# Reading a minibinder interface on an Hsp90 activator homologue

A tryptophan sits among the acidic residues and methionines of one target helix, beside a surface of short strands and loops. The target is an Activator of Hsp90 ATPase homologue 1/2-like C-terminal domain-containing protein from Micrococcales, and the binder is a three-helix design of 79 residues.

Target sequence: MENLQFSVDVHASAQRVWETMLDLDTYQEWTGAFHEGSTYEGGWNEGDTIRFLGPSDDGKRSGLLGEIVQSRPHEFVSIRYLGMIDNDVDVLEGPAVGSHESYSFSETDGVTTLFVNLEVPEEWAADMRGMWSDAIIEIKNLVERT

Starting binder: SEEVERALREIAREFRKNYPDFSFEDALDGLRSMFESMKRNNPGLSDAKVLRYVKPEFFFLLPARIKRLKREKEEAERR

The two are predicted to dock like this:
Amino acid sequence: MENLQFSVDVHASAQRVWETMLDLDTYQEWTGAFHEGSTYEGGWNEGDTIRFLGPSDDGKRSGLLGEIVQSRPHEFVSIRYLGMIDNDVDVLEGPAVGSHESYSFSETDGVTTLFVNLEVPEEWAADMRGMWSDAIIEIKNLVERT
Amino acid sequence: SEEVERALREIAREFRKNYPDFSFEDALDGLRSMFESMKRNNPGLSDAKVLRYVKPEFFFLLPARIKRLKREKEEAERR
Repeated sequence: MENLQFSVDVHASAQRVWETMLDLDTYQEWTGAFHEGSTYEGGWNEGDTIRFLGPSDDGKRSGLLGEIVQSRPHEFVSIRYLGMIDNDVDVLEGPAVGSHESYSFSETDGVTTLFVNLEVPEEWAADMRGMWSDAIIEIKNLVERT
Repeated sequence: SEEVERALREIAREFRKNYPDFSFEDALDGLRSMFESMKRNNPGLSDAKVLRYVKPEFFFLLPARIKRLKREKEEAERR
């Protein structure tokens, strides 16, 4: 496992950054810049199951299966990955099992610091570093232009 | 192996249905890179298991990998 960290200052409230990043329609907008057709099913409340899914293939989707292990709205959320999804089938194995991903939102004087922390398998680290370096800028731009 | 290569080519064709701006060669090269990396870091996994793990994750990671490999090539050429 490798640990990756990203941060960006966003000129908006923590609530605005949280909602833009995590609400489904804006989630699809910023992730769509990097991998078209991305979506999720589930929720962001503590104890929720969440499924991060790619584009449909004959009505079935593949992706990553996670669990929300901590959620403090507009402040912090963390995900523990449980496995993968193979054409709508949950599979409790794969290289992501047991890794964590978290987002922190810290607001001071109308500016929110978005902090992203990832544990990733070594074989994914370079891809994730490139993607998230671009993604945090896209999230900032999306929040600030709306 | 020939069977692995055939499987990776099939996955590349599927990927391009949703990402037609990536060439088949780029998609295939990215998938080869993903397969090799996963085999190297997980030497106990069979080829079939690695192919299964690459497929669901490639929709999230393959675009990033292709872009990274291209950036790395461009940086090497500028040096």

Structures and outcomes here are computed, not measured, with each effect resting on how a prediction model scores the interface.

At the start, the binder's third helix runs from the target's M84 and D86 to its W124 and D127. Every replacement is in the binder, and each mutant is compared with the baseline, the best design so far.

## R68K

Can lysine stand in for arginine late in helix 3? R68K is predicted to impair binding severely. R68 lies against the target's A126 and forms a salt bridge with its D127, whereas the mutant cannot be placed reliably. Since the charge is kept, arginine's reach or its broad guanidinium group probably matters.

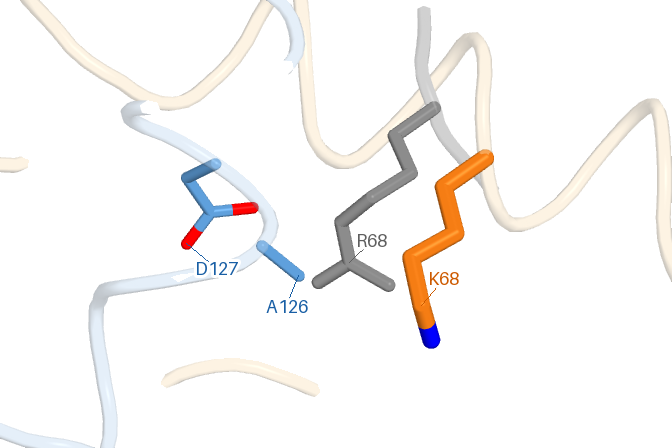
R68K beside target A126 and D127, with the old side chain gray, the new one orange and target residues blue. Here and below, any dashes link polar atoms that lie close in one sampled model; the discussion ignores those that don't recur across predictions.

## S37A and F59D

What follows from S37A in helix 2 with F59D in helix 3? The pair brings a predicted loss. S37 only grazes the target's E123, while F59 rests on its G54 and P55. The mutant has no dependable binding geometry. A new carboxylate may be unwelcome near this acidic loop, but neither replacement is tested alone.

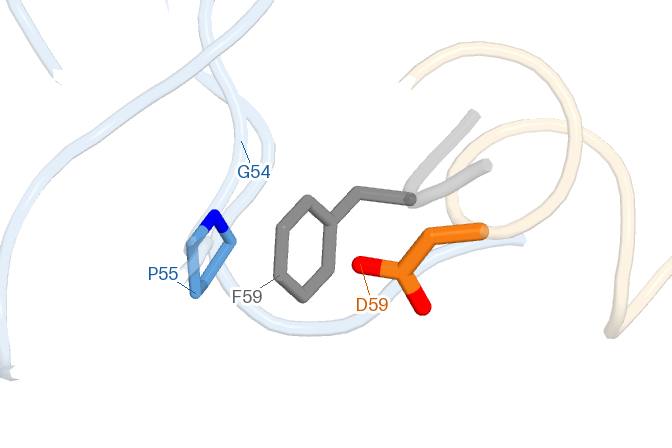
F59D with target G54 and P55.

## E57R and L61M

How does helix 3 take E57R together with L61M? This mutant is far inferior by the score. Both original residues touch the target's W124, and L61 also meets its D127 and M128. No convincing complex emerges, which could reflect the charge reversal, the more flexible methionine or both.

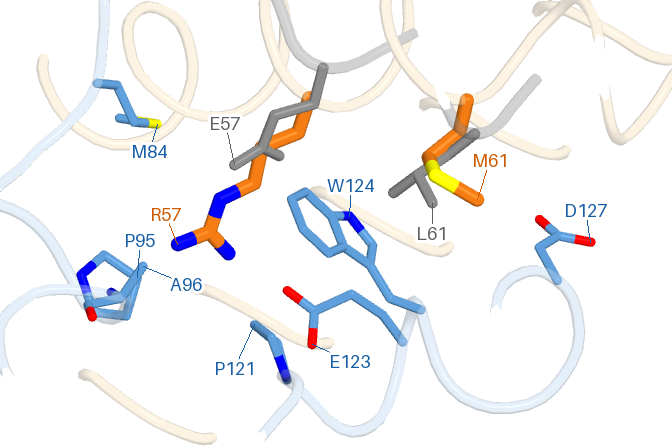
E57R and L61M among target residues including M84, W124 and D127.

## Y53F

Does it matter if Y53F takes one hydroxyl from helix 3? The replacement is predicted to be damaging. Y53 nestles against the target's M84, E93, G94 and P95, and with phenylalanine the binder's placement becomes uncertain. The hydroxyl seems useful, although these packing contacts do not explain why.

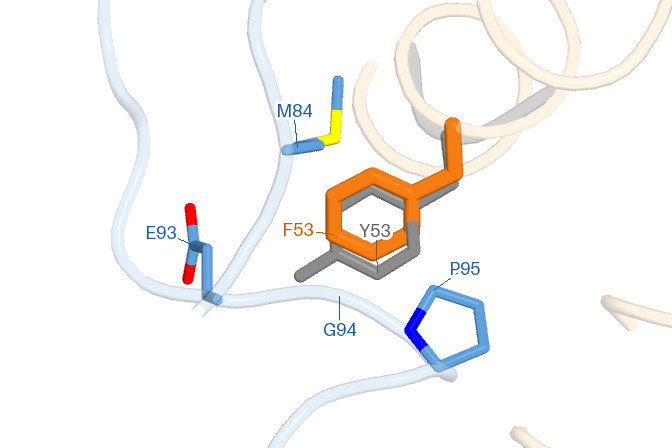
Y53F with target M84, E93, G94 and P95.

## N18V and K67L

What if two polar residues turn hydrophobic, through N18V in helix 1 and K67L in helix 3? The pair is predicted to be tolerated, scoring about level, and the baseline stays. V18 keeps asparagine's contact with the target's P55 and adds its S56. Position 67 makes no lasting contact in either form.

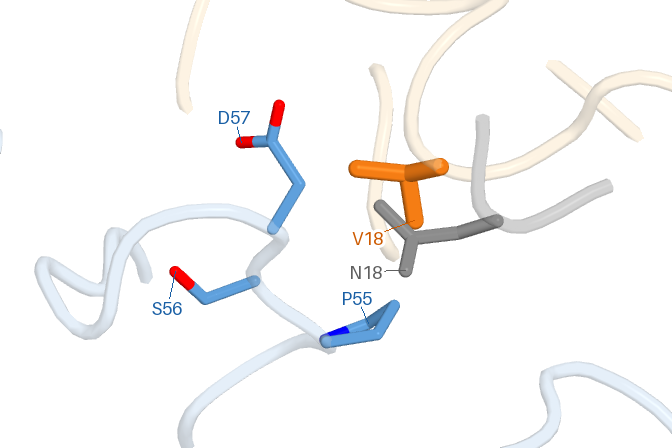
N18V beside target P55, S56 and D57.

## N42H and F59A

How does the binder fare with N42H, in the loop after helix 2, and F59A in helix 3? This mutant is predicted to improve binding and becomes the baseline. H42 preserves the hydrogen bond to the target's E123. A59 only brushes the target's G54 and P55, where the ring used to rest, along with its H35 and S62. The ring appears dispensable, but the contacts do not reveal which replacement supplies the gain.

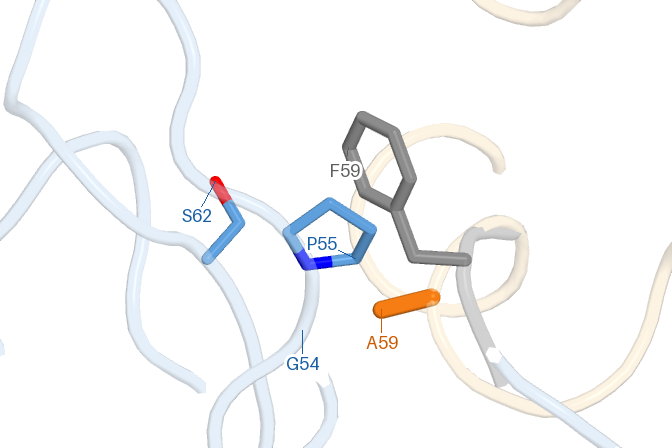
F59A with target G54, P55 and S62.

## Y53N and E57W

What happens when helix 3 gives up one ring and acquires another, with Y53N and E57W? The result is inferior by the score. N53 trades tyrosine's broad packing for a hydrogen bond to the backbone of target E93. W57 spreads over the target's L64, M84, W124 and M128 but lacks glutamate's hydrogen bond to W124. The binder's N41 and H42 also lose their bonds to target E123, though its S37 gains one. The added packing apparently fails to cover these losses.

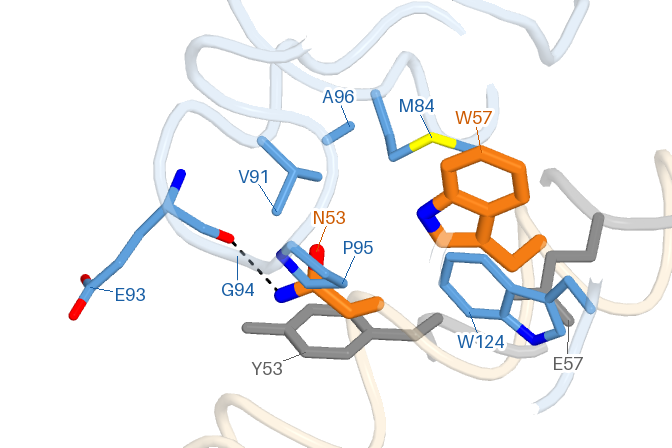
Y53N and E57W among target residues including M84, E93, P95 and W124.

## M38K and R68W

What comes of pairing M38K in helix 2 with R68W in helix 3? They are predicted to impair binding. K38 forms a salt bridge with the target's E123, which methionine hardly reaches. W68, however, abandons the target's A126 and D127, and the binder's R52 loses its bridge to target D86. Given R68K, losing the arginine is a plausible cause.

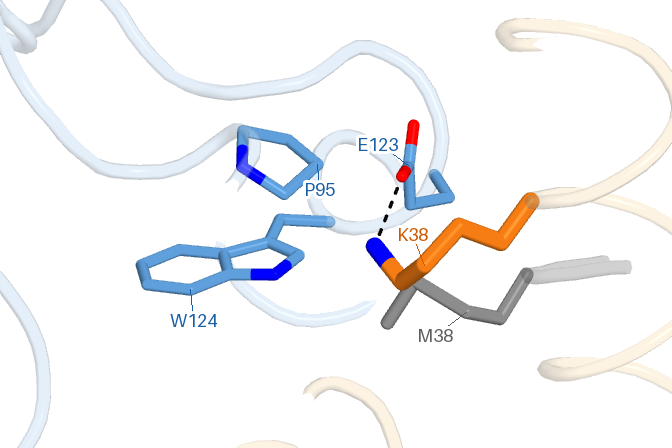
M38K with target P95, E123 and W124.

## S37K and K55L

Suppose helix 2 gains a lysine through S37K while helix 3 loses one through K55L: what then? There is a large predicted loss, with no trustworthy docking arrangement. S37 lightly touches the target's E123, and K55 skirts its D57, D86 and N87. Such faint contacts explain little, although K55 may offer useful charge near the aspartates.

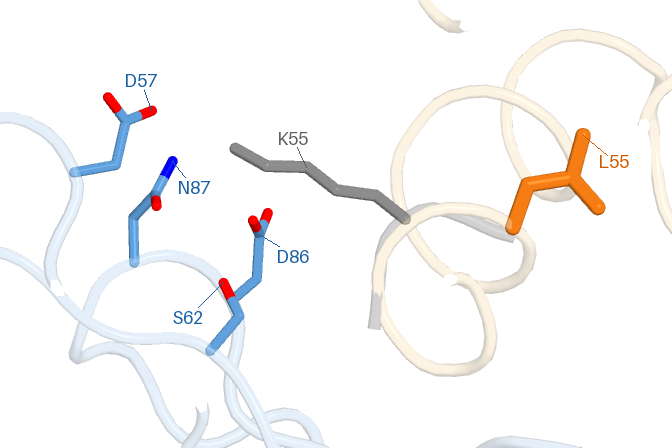
K55L beside target D57, S62, D86 and N87.

## Y53S and R65E

Where do Y53S and R65E, both in helix 3, leave the design? They are predicted to be highly damaging. In the baseline, Y53 covers the target's M84 and nearby loop, while R65 bonds to the backbone of target E123 and pairs with target D127. The mutant finds no reliable position. Serine removes the ring and glutamate would face a like charge, so either could contribute.

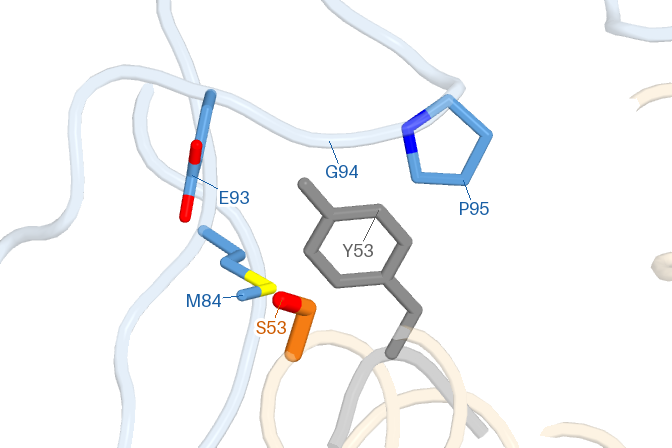
Y53S, laid onto the earlier design's pose, with target M84, E93, G94 and P95.

## K55T and F60T

What do two threonines in helix 3, K55T and F60T, do? They are predicted to impair binding greatly. K55 is at the fringe of the interface, but F60 sits against the target's F52, G63 and L64, and its backbone bonds to target H35. The mutant's placement is unresolved, perhaps because threonine cannot fill the ring's space and is a poor helix former.

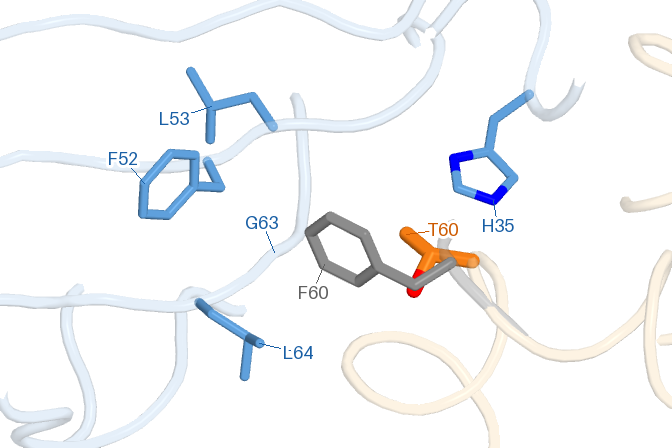
F60T, laid onto the earlier design's pose, with target H35, F52, L53, G63 and L64.

## Y19S and P56V

How about Y19S, in the loop after helix 1, with P56V in helix 3? The combination is superior by the score and is carried forward. S19 gives up tyrosine's contacts with the target's E36 backbone and P55. V56 keeps proline's contact with target M84 and adds D86, while the binder's E57 moves from target W124 to L64 and M84. Valine may fit the strand better, though its effect is not isolated.

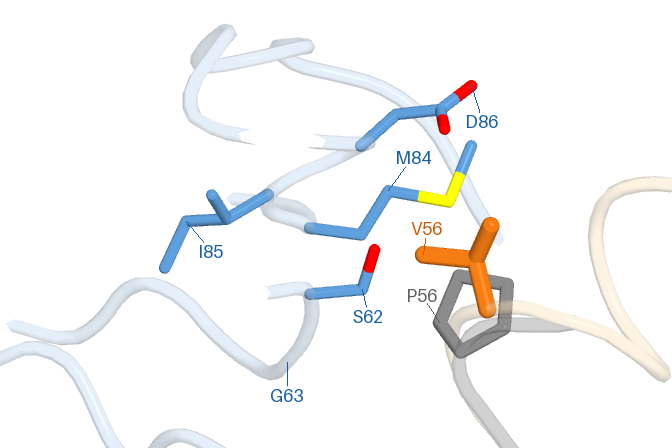
P56V among target residues including M84, I85 and D86.

## R52G

What is the effect of removing a helix 3 side chain with R52G? The predicted loss is large. R52 lies across the target's M84 and V91 and forms salt bridges with its D86 and E93, and glycine keeps none of this. Arginine's long stem and charged tip seem well matched to this partly nonpolar, partly acidic patch. Glycine may also loosen the helix.

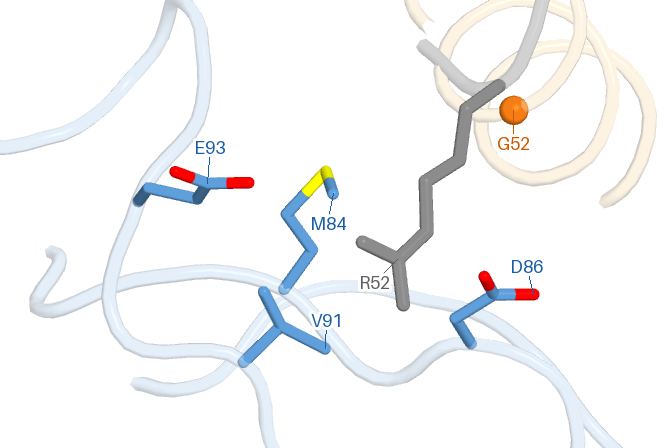
R52G with target M84, D86, V91 and E93.

## Y53I and V56Y

Can tyrosine move one turn along helix 3, through Y53I and V56Y? By the score, the mutant is far inferior. I53 retains the target's P95 but loses its M84 and G94. Y56 also leaves M84, meeting the target's S62, D86 and N87 and hydrogen bonding to the last. That both positions withdraw from the methionine may explain the result.

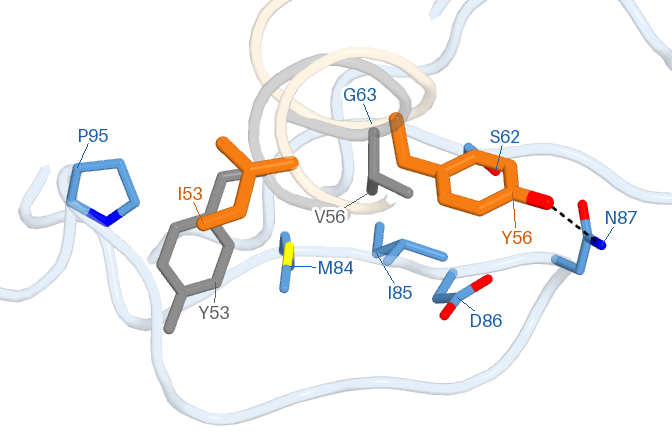
Y53I and V56Y among target residues including M84, D86, N87 and P95.

## F58A

What does trimming a helix 3 ring to a methyl group, F58A, do? It is predicted to be strongly advantageous, and this mutant becomes the baseline. F58 presses on the target's P95, P121 and W124, whereas A58 just grazes its H35. Meanwhile the binder's N18 gains contacts with target S56 and the D57 backbone, and its S19 bonds to target H35, although some packing on target M84 and W124 is lost. Such scattered changes suggest that removing the ring lets the binder settle differently.

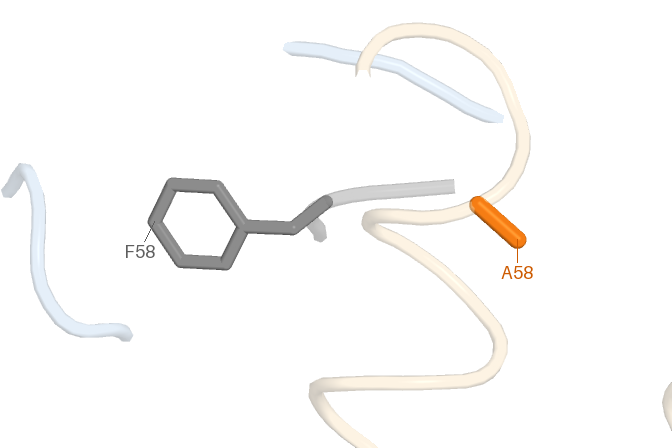
F58A, with the old binder laid onto the new pose and no target residue near enough to draw.

## E57W

How does E57W in helix 3 behave on its own? It is predicted to impair binding. E57 now both touches and hydrogen bonds to the target's W124. Tryptophan contacts the target's L64, A96 and W124 without that bond, and the binder's A59 parts from target S62. As the earlier double mutant hints, a bulky ring seems to suit this position less well than glutamate.

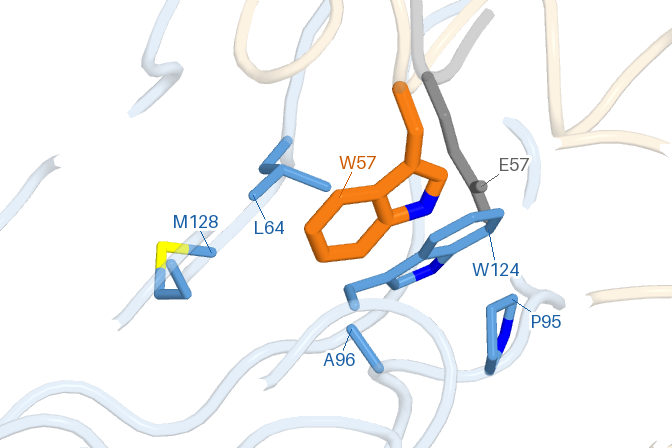
E57W with target L64, P95, A96, W124 and M128.

## K17N

Does removing a positive charge from helix 1 with K17N make a difference? The replacement is predicted to be neutral, and the baseline is kept. Lysine and asparagine alike scarcely reach the target's D57, so there is probably little to gain or lose.

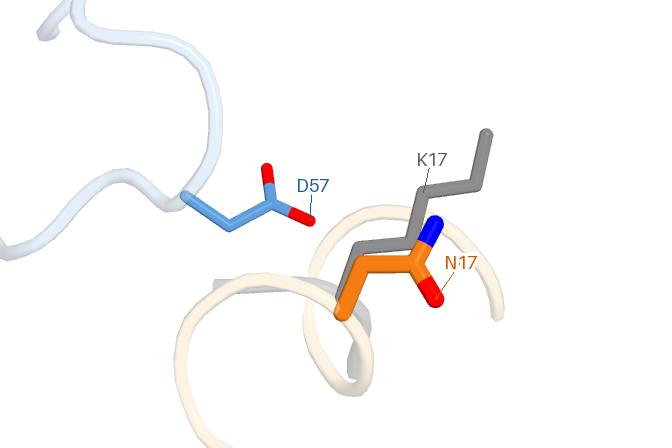
K17N beside target D57.

## R65N

Can asparagine do arginine's job in helix 3, as R65N? It brings a large predicted loss. N65 still touches the target's D127 and hydrogen bonds to it, but the salt bridge and the bond to the target's E123 backbone are gone. Charge and length both appear to count.

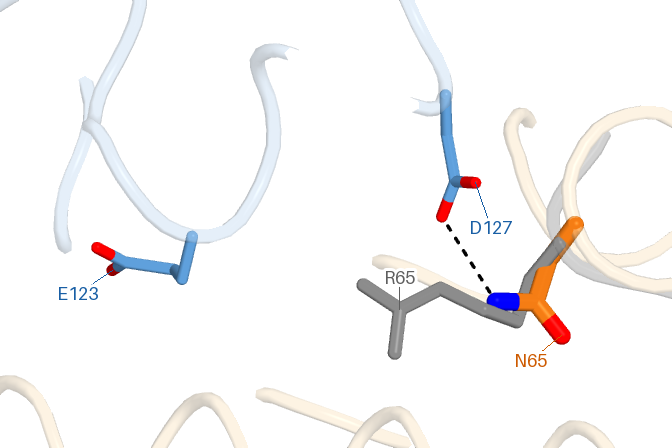
R65N with target E123 and D127.

## R52M and R68P

What results from R52M with R68P in helix 3? The pair is predicted to be damaging. M52 merely skims the target's E93, giving up its D86 and V91, and P68 no longer holds its A126 or D127. Proline may also disturb the helix. The contacts do not explain why this loss is milder than those of R52G or R68K, though the baselines differ.

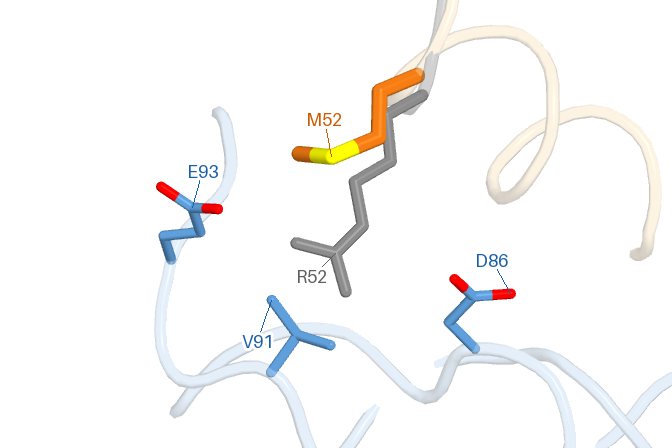
R52M with target D86, V91 and E93.

## The best design and what the target wants

The best design overall is the F58A mutant, which also carries Y19S, N42H, P56V and F59A. It is far superior to the start by the score, and its interface is predicted with confidence.

Final binder: SEEVERALREIAREFRKNSPDFSFEDALDGLRSMFESMKRNHPGLSDAKVLRYVKVEAAFLLPARIKRLKREKEEAERR

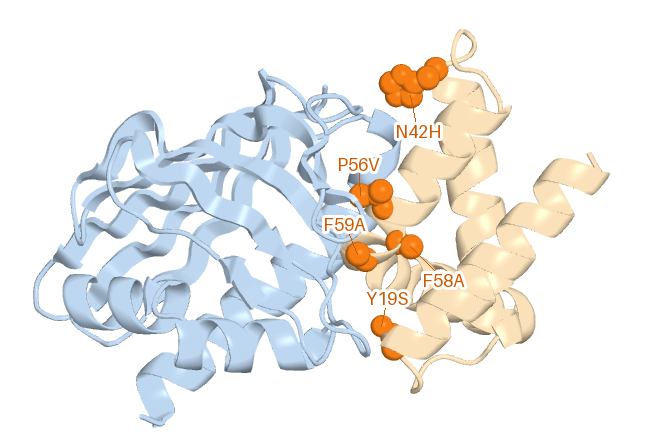
The final complex, with the target pale blue, the binder pale orange and side chains that differ from the start as orange spheres.

The predictions favor an interface carried by helix 3, with long, positive side chains facing the target's aspartates: R52 at D86, and R65 and R68 at D127. Between them, they favor Y53 and V56 on the target's M84, and nonpolar F60 and L61 against its W124 and M128, although positions 56, 60 and 61 are changed only in pairs. In the final model Y53 also hydrogen bonds to target E93, a possible reason to prefer tyrosine over phenylalanine, and E57 bonds to target W124.

Small residues are favored at binder position 58 and, less certainly, 59. At the edges, the binder's polar N18, S19 and H42 bond to the target's D57 backbone, H35 and E123, respectively. The predictions argue against shortening or neutralizing the three arginines, replacing Y53, or putting bulky rings at 57 and 58, even when those rings make contacts of their own.